Designing a small helical binder against a DUF1636 family protein

This site on a DUF1636 family protein from Roseobacteraceae posed a mixed chemical problem: a helical binder had to cover nonpolar side chains on strands and loops while accommodating the charges and polar backbone among them. All structures and outcomes below came from computer models, and none was tested in the laboratory.

Target sequence: MVTNLSEQTILICSRCCGASEARHLKAALTGHVPSGTKFRAVDCLAGCDFPPVIGLQGAGKASYLFGAISTPQEIAGFAEFSLQYADSKTGWTSSTERPVALQDKTLARLPALFIGR

Starting design, a 94-residue minibinder: NPEEENVEETLDIILKAFKKDPKRALAIAANFYINIALSKNPDEDRDRLIKILKENKRLRKRAKKLLKLLKKHGGKDLAKTIAFIESILKEADS

This is the structural model for those sequences.
Amino acid sequence: MVTNLSEQTILICSRCCGASEARHLKAALTGHVPSGTKFRAVDCLAGCDFPPVIGLQGAGKASYLFGAISTPQEIAGFAEFSLQYADSKTGWTSSTERPVALQDKTLARLPALFIGR
Amino acid sequence: NPEEENVEETLDIILKAFKKDPKRALAIAANFYINIALSKNPDEDRDRLIKILKENKRLRKRAKKLLKLLKKHGGKDLAKTIAFIESILKEADS
């Protein structure tokens, strides 16, 4: 464990939900995501119609953008998904493989742009 | 070329989203930019994207269509994303 930390990043849009809610989301996820996961507050993901917007990315993996992740069930579902994602080589999932609380909350799944990273 | 296929798929996802829900498409486009900007080697990834667009006129045309839609539907929130796309297209056309 200590030699291979997770290289994935959780992106939280702080502009549309405000710094207080972004801190709450980070606090709620801390300890429930893979060790070494980076949190990055970003000033705009252009998601003001879908607050809060949360992204998940890792080198060489498909990336995800979720909107309206606010309830305890949705936050727990995202934390569960972050564990799945850490174990996945490609990051690719079908909608039914993702936790049910994230169903209909996925704004995008983008392919890994540059393989071997 | 798998990287070229992934760029094409990404452009297709964003362009298709503009037809259905421009606001969601803007969020996806911003996420595309941020994923590159926060990558392990952002300058290298930018150069790879430029090379793909330089070598593939069809994808370059699709990226120009994306830029037009970003300018039409985006505001100040998309300024960094727009500047990034403009910059890579300028180099790809040179």
């Amino acid at each position: 464990m200590v030699t291979n930390l997770s290289e994935q990043t959780i992106l939280i849009c702080s502009r549309c939900c405000g710094a207080s809610e972004a801190r709450h989301l980070k606090a709620a996820l801390t300890g429930h995501v893979p060790s070494g996961t980076k949190f990055r507050a970003v000033d705009c993901l252009a998601g003001c119609d879908f607050p809060p917007v949360i992204g998940l990315q890792g080198a060489g993996k498909a990336s995800y953008l979720f909107g309206a992740i606010s309830t305890p069930q949705e936050i727990a579902g995202f934390a569960e998904f972050s564990l799945q994602y850490a174990d996945s080589k490609t990051g690719w999932t079908s909608s039914t493989e993702r936790p049910v609380a994230l169903q209909d909350k996925t704004l995008a799944r983008l392919p890994a742009l540059f393989i071997g990273r | 070329n798998p990287e070229e296929e992934n760029v094409e798929e990404t452009l297709d996802i964003i362009l298709k989203a503009f037809k259905k829900d421009p606001k969601r498409a803007l969020a996806i486009a911003a996420n595309f930019y941020i994923n590159i900007a926060l990558s392990k080697n952002p300058d290298e990834d930018r150069d790879r994207l430029i090379k793909i667009l330089k070598e593939n006129k069809r994808l370059r045309k699709r990226a120009k269509k994306l830029l037009k839609l970003l300018k039409k539907h985006g505001g100040k929130d998309l300024a960094k994303t727009i500047a990034f796309i403009e910059s890579i297209l300028k180099e790809a056309d040179s």

Each mutant was built on the best design so far, initially the starting design, and compared with it. Mutated positions belong to the binder, and the residues they touch belong to the target.

The first mutant was I52F+D77E. In helix 3, I52 grazed the target's F114, while D77 in helix 5 formed a salt bridge with R15 and lay against C44. With both mutations present, the binder's predicted hold stayed about the same. F52 still only grazed F114 and E77 lost the bridge, which suggested that this charge pair was dispensable. The starting design was retained.

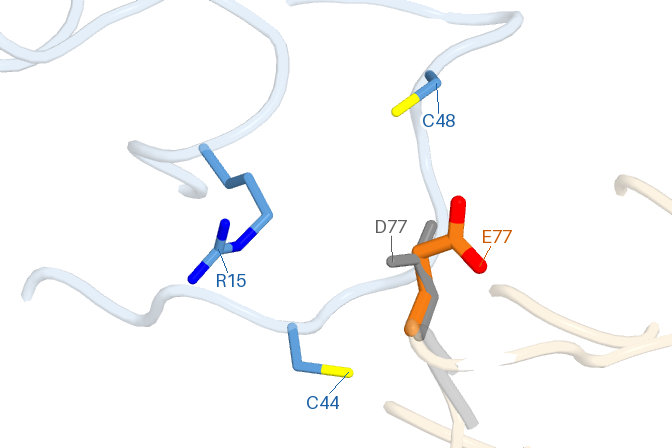
D77E beside the target's R15, C44 and C48, with the old side chain gray, the new one orange and target residues blue. Here and below, any dashes link polar atoms that lie close in one sampled model; the discussion ignores those that don't recur across predictions.

P2Y+K23I changed a helix 1 proline that brushed the target's I115 and a helix 2 lysine paired with D49. Where these mutations were made, computed affinity slipped. Y2 found no lasting contact, and I23 lay against D49 without a charge to offer it. The lost salt bridge was a plausible cause, although the binder's E44 also lost its bridge to R117.

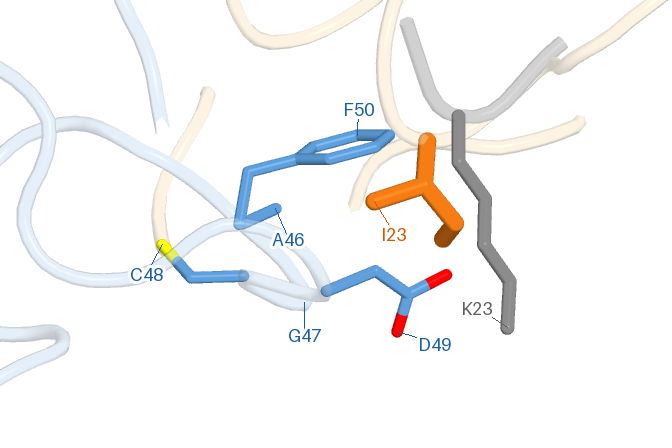
K23I near the target's D49 and F50.

E3Q+N6W altered helix 1, where E3 rested on the target's F114 and N6 lay along P111 to L113, hydrogen bonding to the A112 backbone. The modelled outcome was a large loss of binding. Q3 stayed on F114, and W6 added contacts, including a backbone hydrogen bond to P111. However, the binder's F32 and I36 both left L113, so the bulky indole may have disrupted packing nearby.

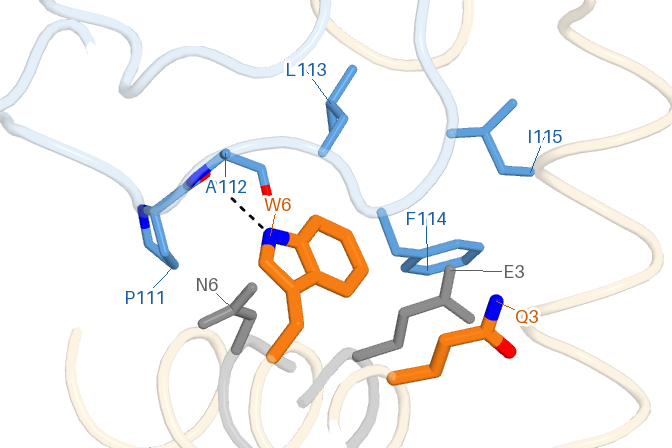
E3Q and N6W along the target's P111 to I115.

In A30L+E44I+R48Q, the original A30 in helix 2 sat against the target's L45. In helix 3, E44 formed a salt bridge with R117, and R48 touched F114 and R117. As a result of these mutations, predicted affinity fell steeply. The complex could not be modelled with confidence, so the cause remained unresolved.

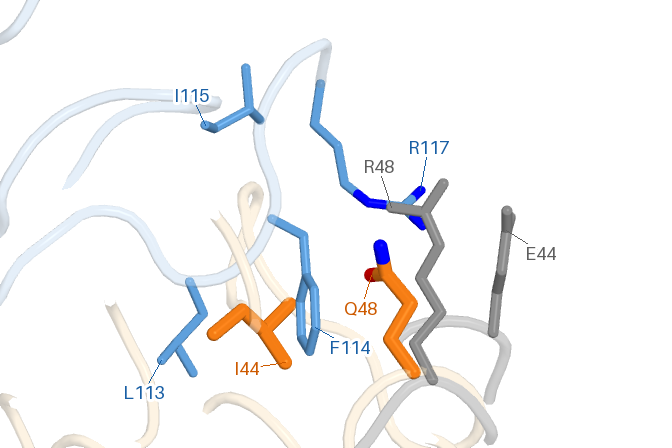
E44I and R48Q laid onto the earlier design's pose, near the target's F114 and R117.

E9W+L38Y put aromatic rings where E9 in helix 1 had touched the target's P111 and L38 in helix 2 had touched R40. The prediction placed this mutant level with the best design so far. W9 reached W92 as well, while Y38 spread over L11, R40 and V42. The extra contact brought no evident benefit, and the starting design stayed.

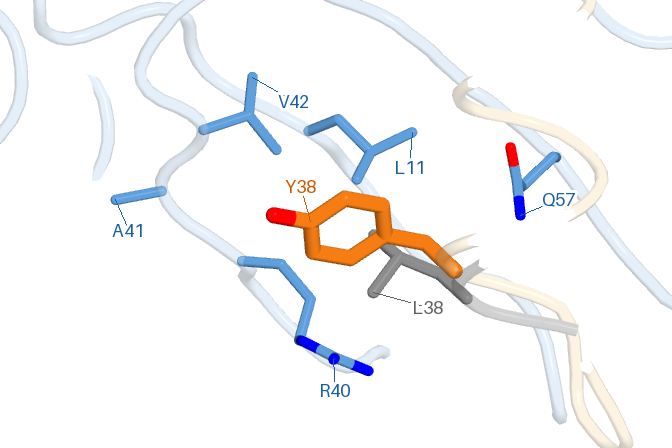
L38Y beside the target's L11, R40, V42 and Q57.

Next came L26F+R48K. L26 in helix 2 skimmed the target's A46, and R48 lay on F114, close to the like charge of R117. Given this pair, the binder's grip was expected to be much the same. F26 remained peripheral and K48 kept only F114. The binder's E44 lost its bridge to R117, apparently at little net cost. Neither mutation was kept.

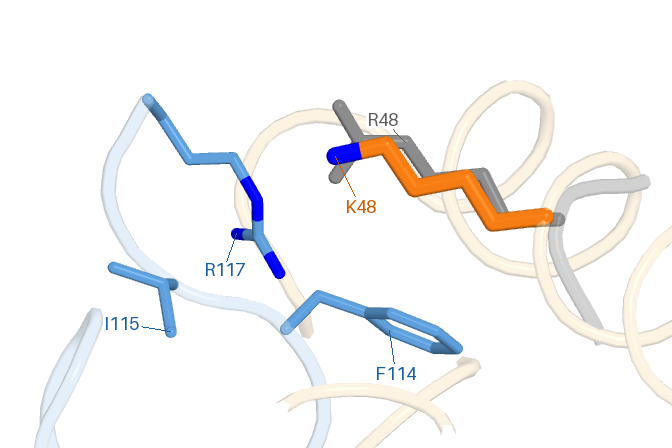
R48K near the target's F114, I115 and R117.

E3I+L38I placed isoleucines where E3 had met the target's F114 and L38 had met R40. Modelled affinity was essentially preserved. I3 still lay on F114, suggesting that this contact did not need a charge, and I38 touched T9, L11, R40 and Q57. The starting design again stood.

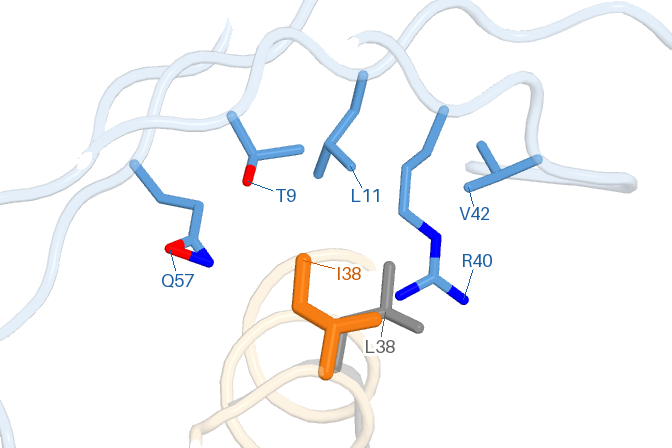
L38I among the target's T9, L11, R40, V42 and Q57.

I34M+L78P changed a helix 2 isoleucine lying on the target's L11 and L45, and a helix 5 leucine that just reached A46. The computed outcome was a gain in binding. M34 met L11, V42 and C44, while P78 made no stable contact. Flexible, unbranched methionine probably fitted this nonpolar patch better, though the proline could have helped indirectly by reshaping its helix. Both mutations were carried forward.

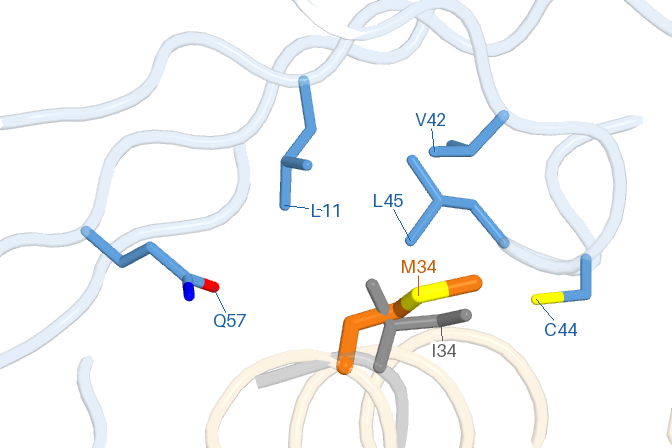
I34M beside the target's L11, V42, C44 and L45.

In A27F+H73Y, the small A27 of helix 2 had only fleeting contact with the target's L45, A46 and L65, and H73 in helix 4 had no steady partner. With these mutations, predicted affinity increased. F27 settled against A46, F50, L65 and L107, and the binder's N31 gained a hydrogen bond to S63. Since Y73 made no lasting contact, the likelier explanation was that the phenyl ring filled a hydrophobic space left open by alanine. This became the best design so far.

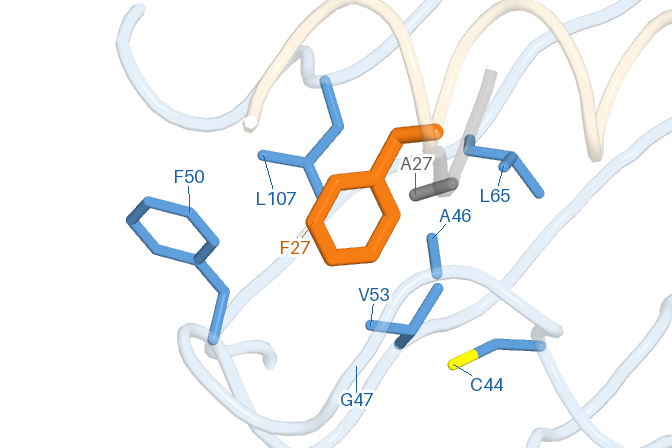
A27F among the target's A46, F50, L65 and L107.

N31D+N35Q+A83K followed. In helix 2, N31 hydrogen bonded to the target's S63 amid L65, A108 and L110, while N35 touched S63 and had a backbone hydrogen bond with Q57. A83 in helix 5 had no regular contact. The model put this mutant far below the best design so far. D31 bonded to Q57 and S63, Q35 bonded to the P111 and L113 backbone, and K83 remained unengaged. Stripping water from a carboxylate among nonpolar residues may have cost more than those bonds returned.

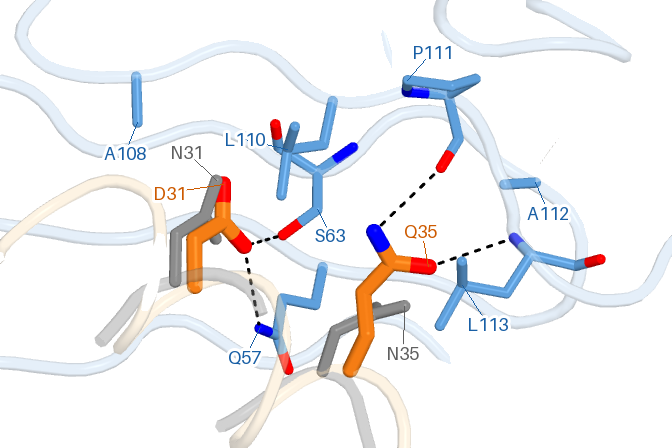
N31D and N35Q near the target's Q57, S63, L110 and L113.

I13S+K23H+E44L replaced a helix 1 isoleucine resting on the target's L110 and P111, the lysine paired with D49, and a glutamate now hardly reaching R117. With all three present, the predicted hold loosened greatly. No reliable binding arrangement emerged. Losing a hydrophobic contact and a salt bridge together could have been responsible, but their shares were unknown.

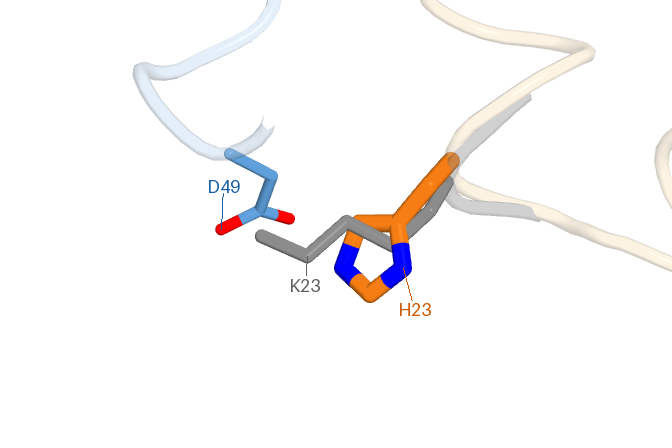
K23H laid onto the earlier design's pose, beside the target's D49.

N35Q+D77E lengthened two side chains. N35 lay by the target's S63 and Q57, and D77 now rested on A46 and G47. Computed affinity dropped sharply. Q35 hydrogen bonded to S63 and the P111 backbone, and E77 formed a salt bridge with R15. These favorable-looking contacts did not explain the result.

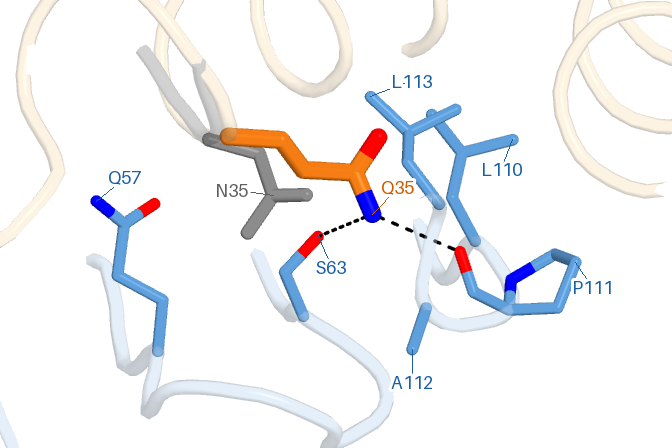
N35Q near the target's S63, L110, P111 and L113.

P2R+L38M changed P2, which now had no steady contact, and L38, which had a backbone hydrogen bond with the target's Q57. The predicted outcome was a major loss of binding. R2 reached I115, and M38 kept the bond while adding L11 and V42. The binder's K40 lost a salt bridge with the target's E7, but no clear cause stood out.

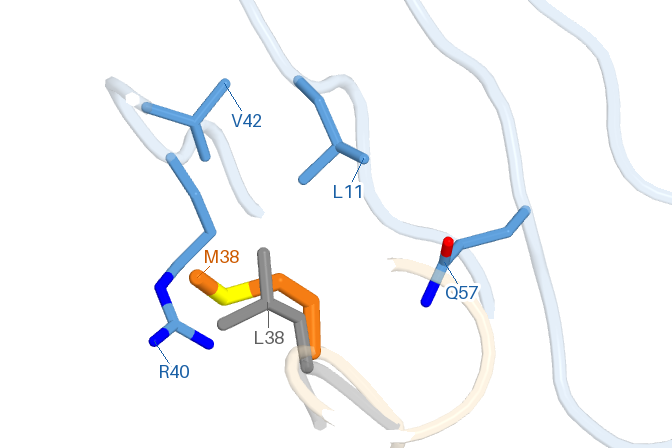
L38M beside the target's L11, R40, V42 and Q57.

T10L+L38Y enlarged T10 in helix 1, which touched the target's L110 and L113, along with the leucine bonded to Q57. As a result, modelled affinity decreased. L10 met the same two leucines, and Y38 again covered L11, R40 and V42. Tyrosine had been tolerated in an earlier background, so crowding at position 10 was one possible reason.

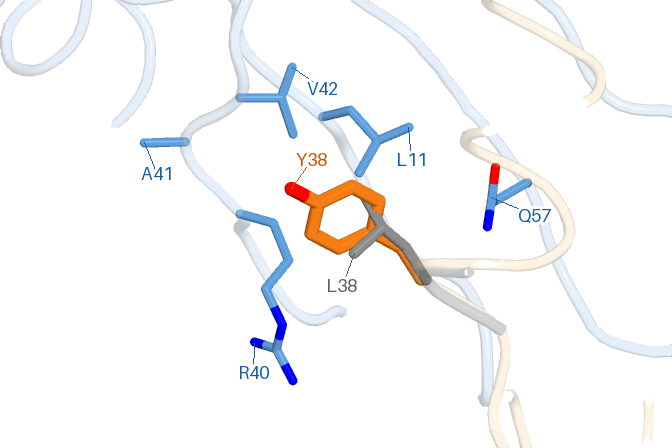
L38Y against the target's L11, R40 and V42.

N31D+D45S altered the asparagine bonded to the target's S63 and a helix 3 aspartate lying on F114. The prediction ranked it well below the best design so far. D31 kept the hydrogen bond but lost contact with A108, and S45 no longer held F114. Either the poorly solvated charge or the lost packing could have contributed.

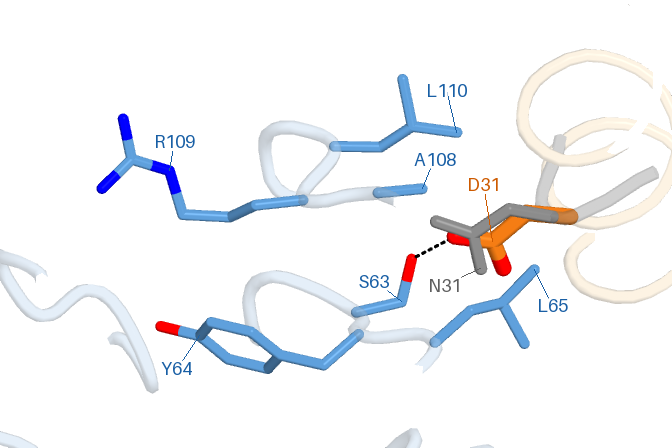
N31D near the target's S63, L65, A108 and L110.

N31D+D77E combined that same change beside the target's S63 with one at the aspartate resting on A46 and G47. With this pair present, the hold was expected to weaken greatly. D31 still bonded to S63, E77 kept only G47, and the binder's M34 and N35 lost their backbone bonds with Q57. Every mutant containing N31D had fared badly, consistent with a penalty for burying charge, although it was never tested alone.

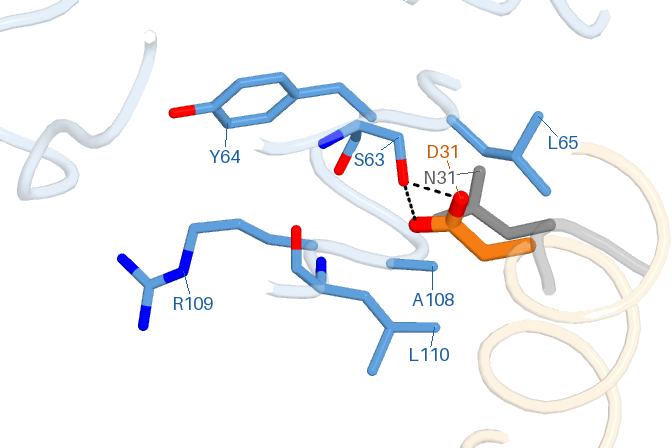
N31D with the target's S63 to L65 and A108 to L110.

F27R+R48N replaced the ring set among the target's A46, F50, L65 and L107, and the arginine lying on F114 and R117. Predicted affinity fell a long way. R27 occupied much the same space but lost L65, while N48 kept F114. A charged guanidinium group was probably a poor substitute for phenylalanine in such oily surroundings.

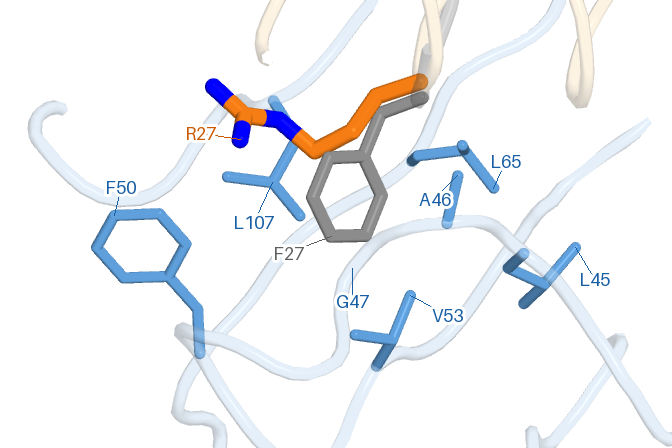
F27R among the target's A46, F50, L65 and L107.

T10A+N35Q+L38M shortened the threonine on the target's L110 and L113 and changed the two residues bonded to Q57. The computed outcome was a gain in binding, and all three were kept. A10 only brushed the leucines, Q35 hydrogen bonded to S63 and the P111 and L113 backbone, and M38 covered L11 and V42. The binder's F32 and I36 also gained contacts with L110 and F114, respectively. N35Q and L38M had each appeared in much poorer mutants, so their value seemed to depend on context. Perhaps alanine left room for the target's L110 to F114 stretch to settle against helix 2.

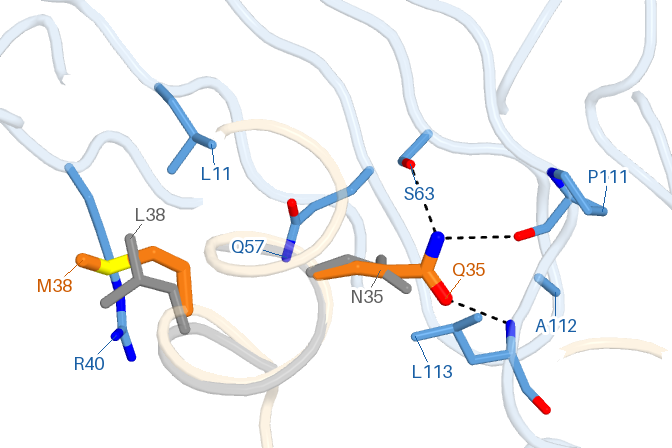
N35Q and L38M near the target's L11, S63, P111 and L113.

That last mutant was the best design overall. It carried T10A+A27F+I34M+N35Q+L38M+H73Y+L78P and was predicted to bind far better than the start, with a confidently modelled interface.

Final design: NPEEENVEEALDIILKAFKKDPKRALFIAANFYMQIAMSKNPDEDRDRLIKILKENKRLRKRAKKLLKLLKKYGGKDPAKTIAFIESILKEADS

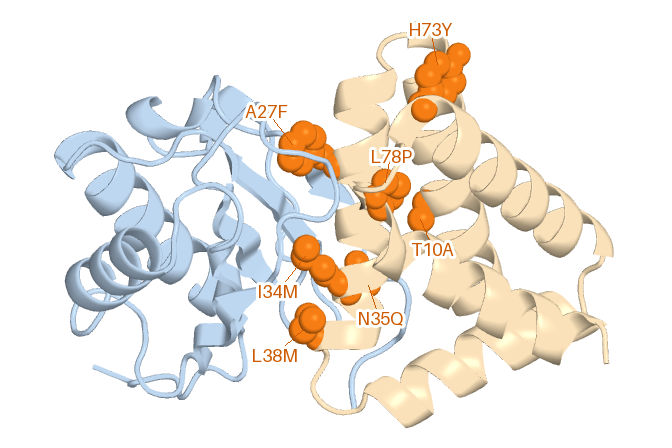
The whole final complex, with the target pale blue, the binder pale orange and side chains that differ from the start as orange spheres.

The predictions favored an interface carried by binder helix 2, although no mutation was tested alone. Its nonpolar anchors were phenylalanine at 27 against the target's F50, L65 and L107, and methionines at 34 and 38 over L11 and V42. The binder's I13, I28, F32 and I36 covered the stretch from A108 to F114. Neutral amides suited the polar groups there: N6 for the A112 backbone, N31 for S63, and Q35, alongside a small residue at 10, for the P111 and L113 backbone. The binder's K23 and K80 supplied positive partners for the target's D49 and D43.

The predictions argued against charge at binder positions 27 and 31 and, less firmly, against bulk at 6 and 10 or the loss of lysine at 23. Salt bridges to the target's R15 and R117 appeared optional, and additional contacts alone were no assurance of tighter predicted binding.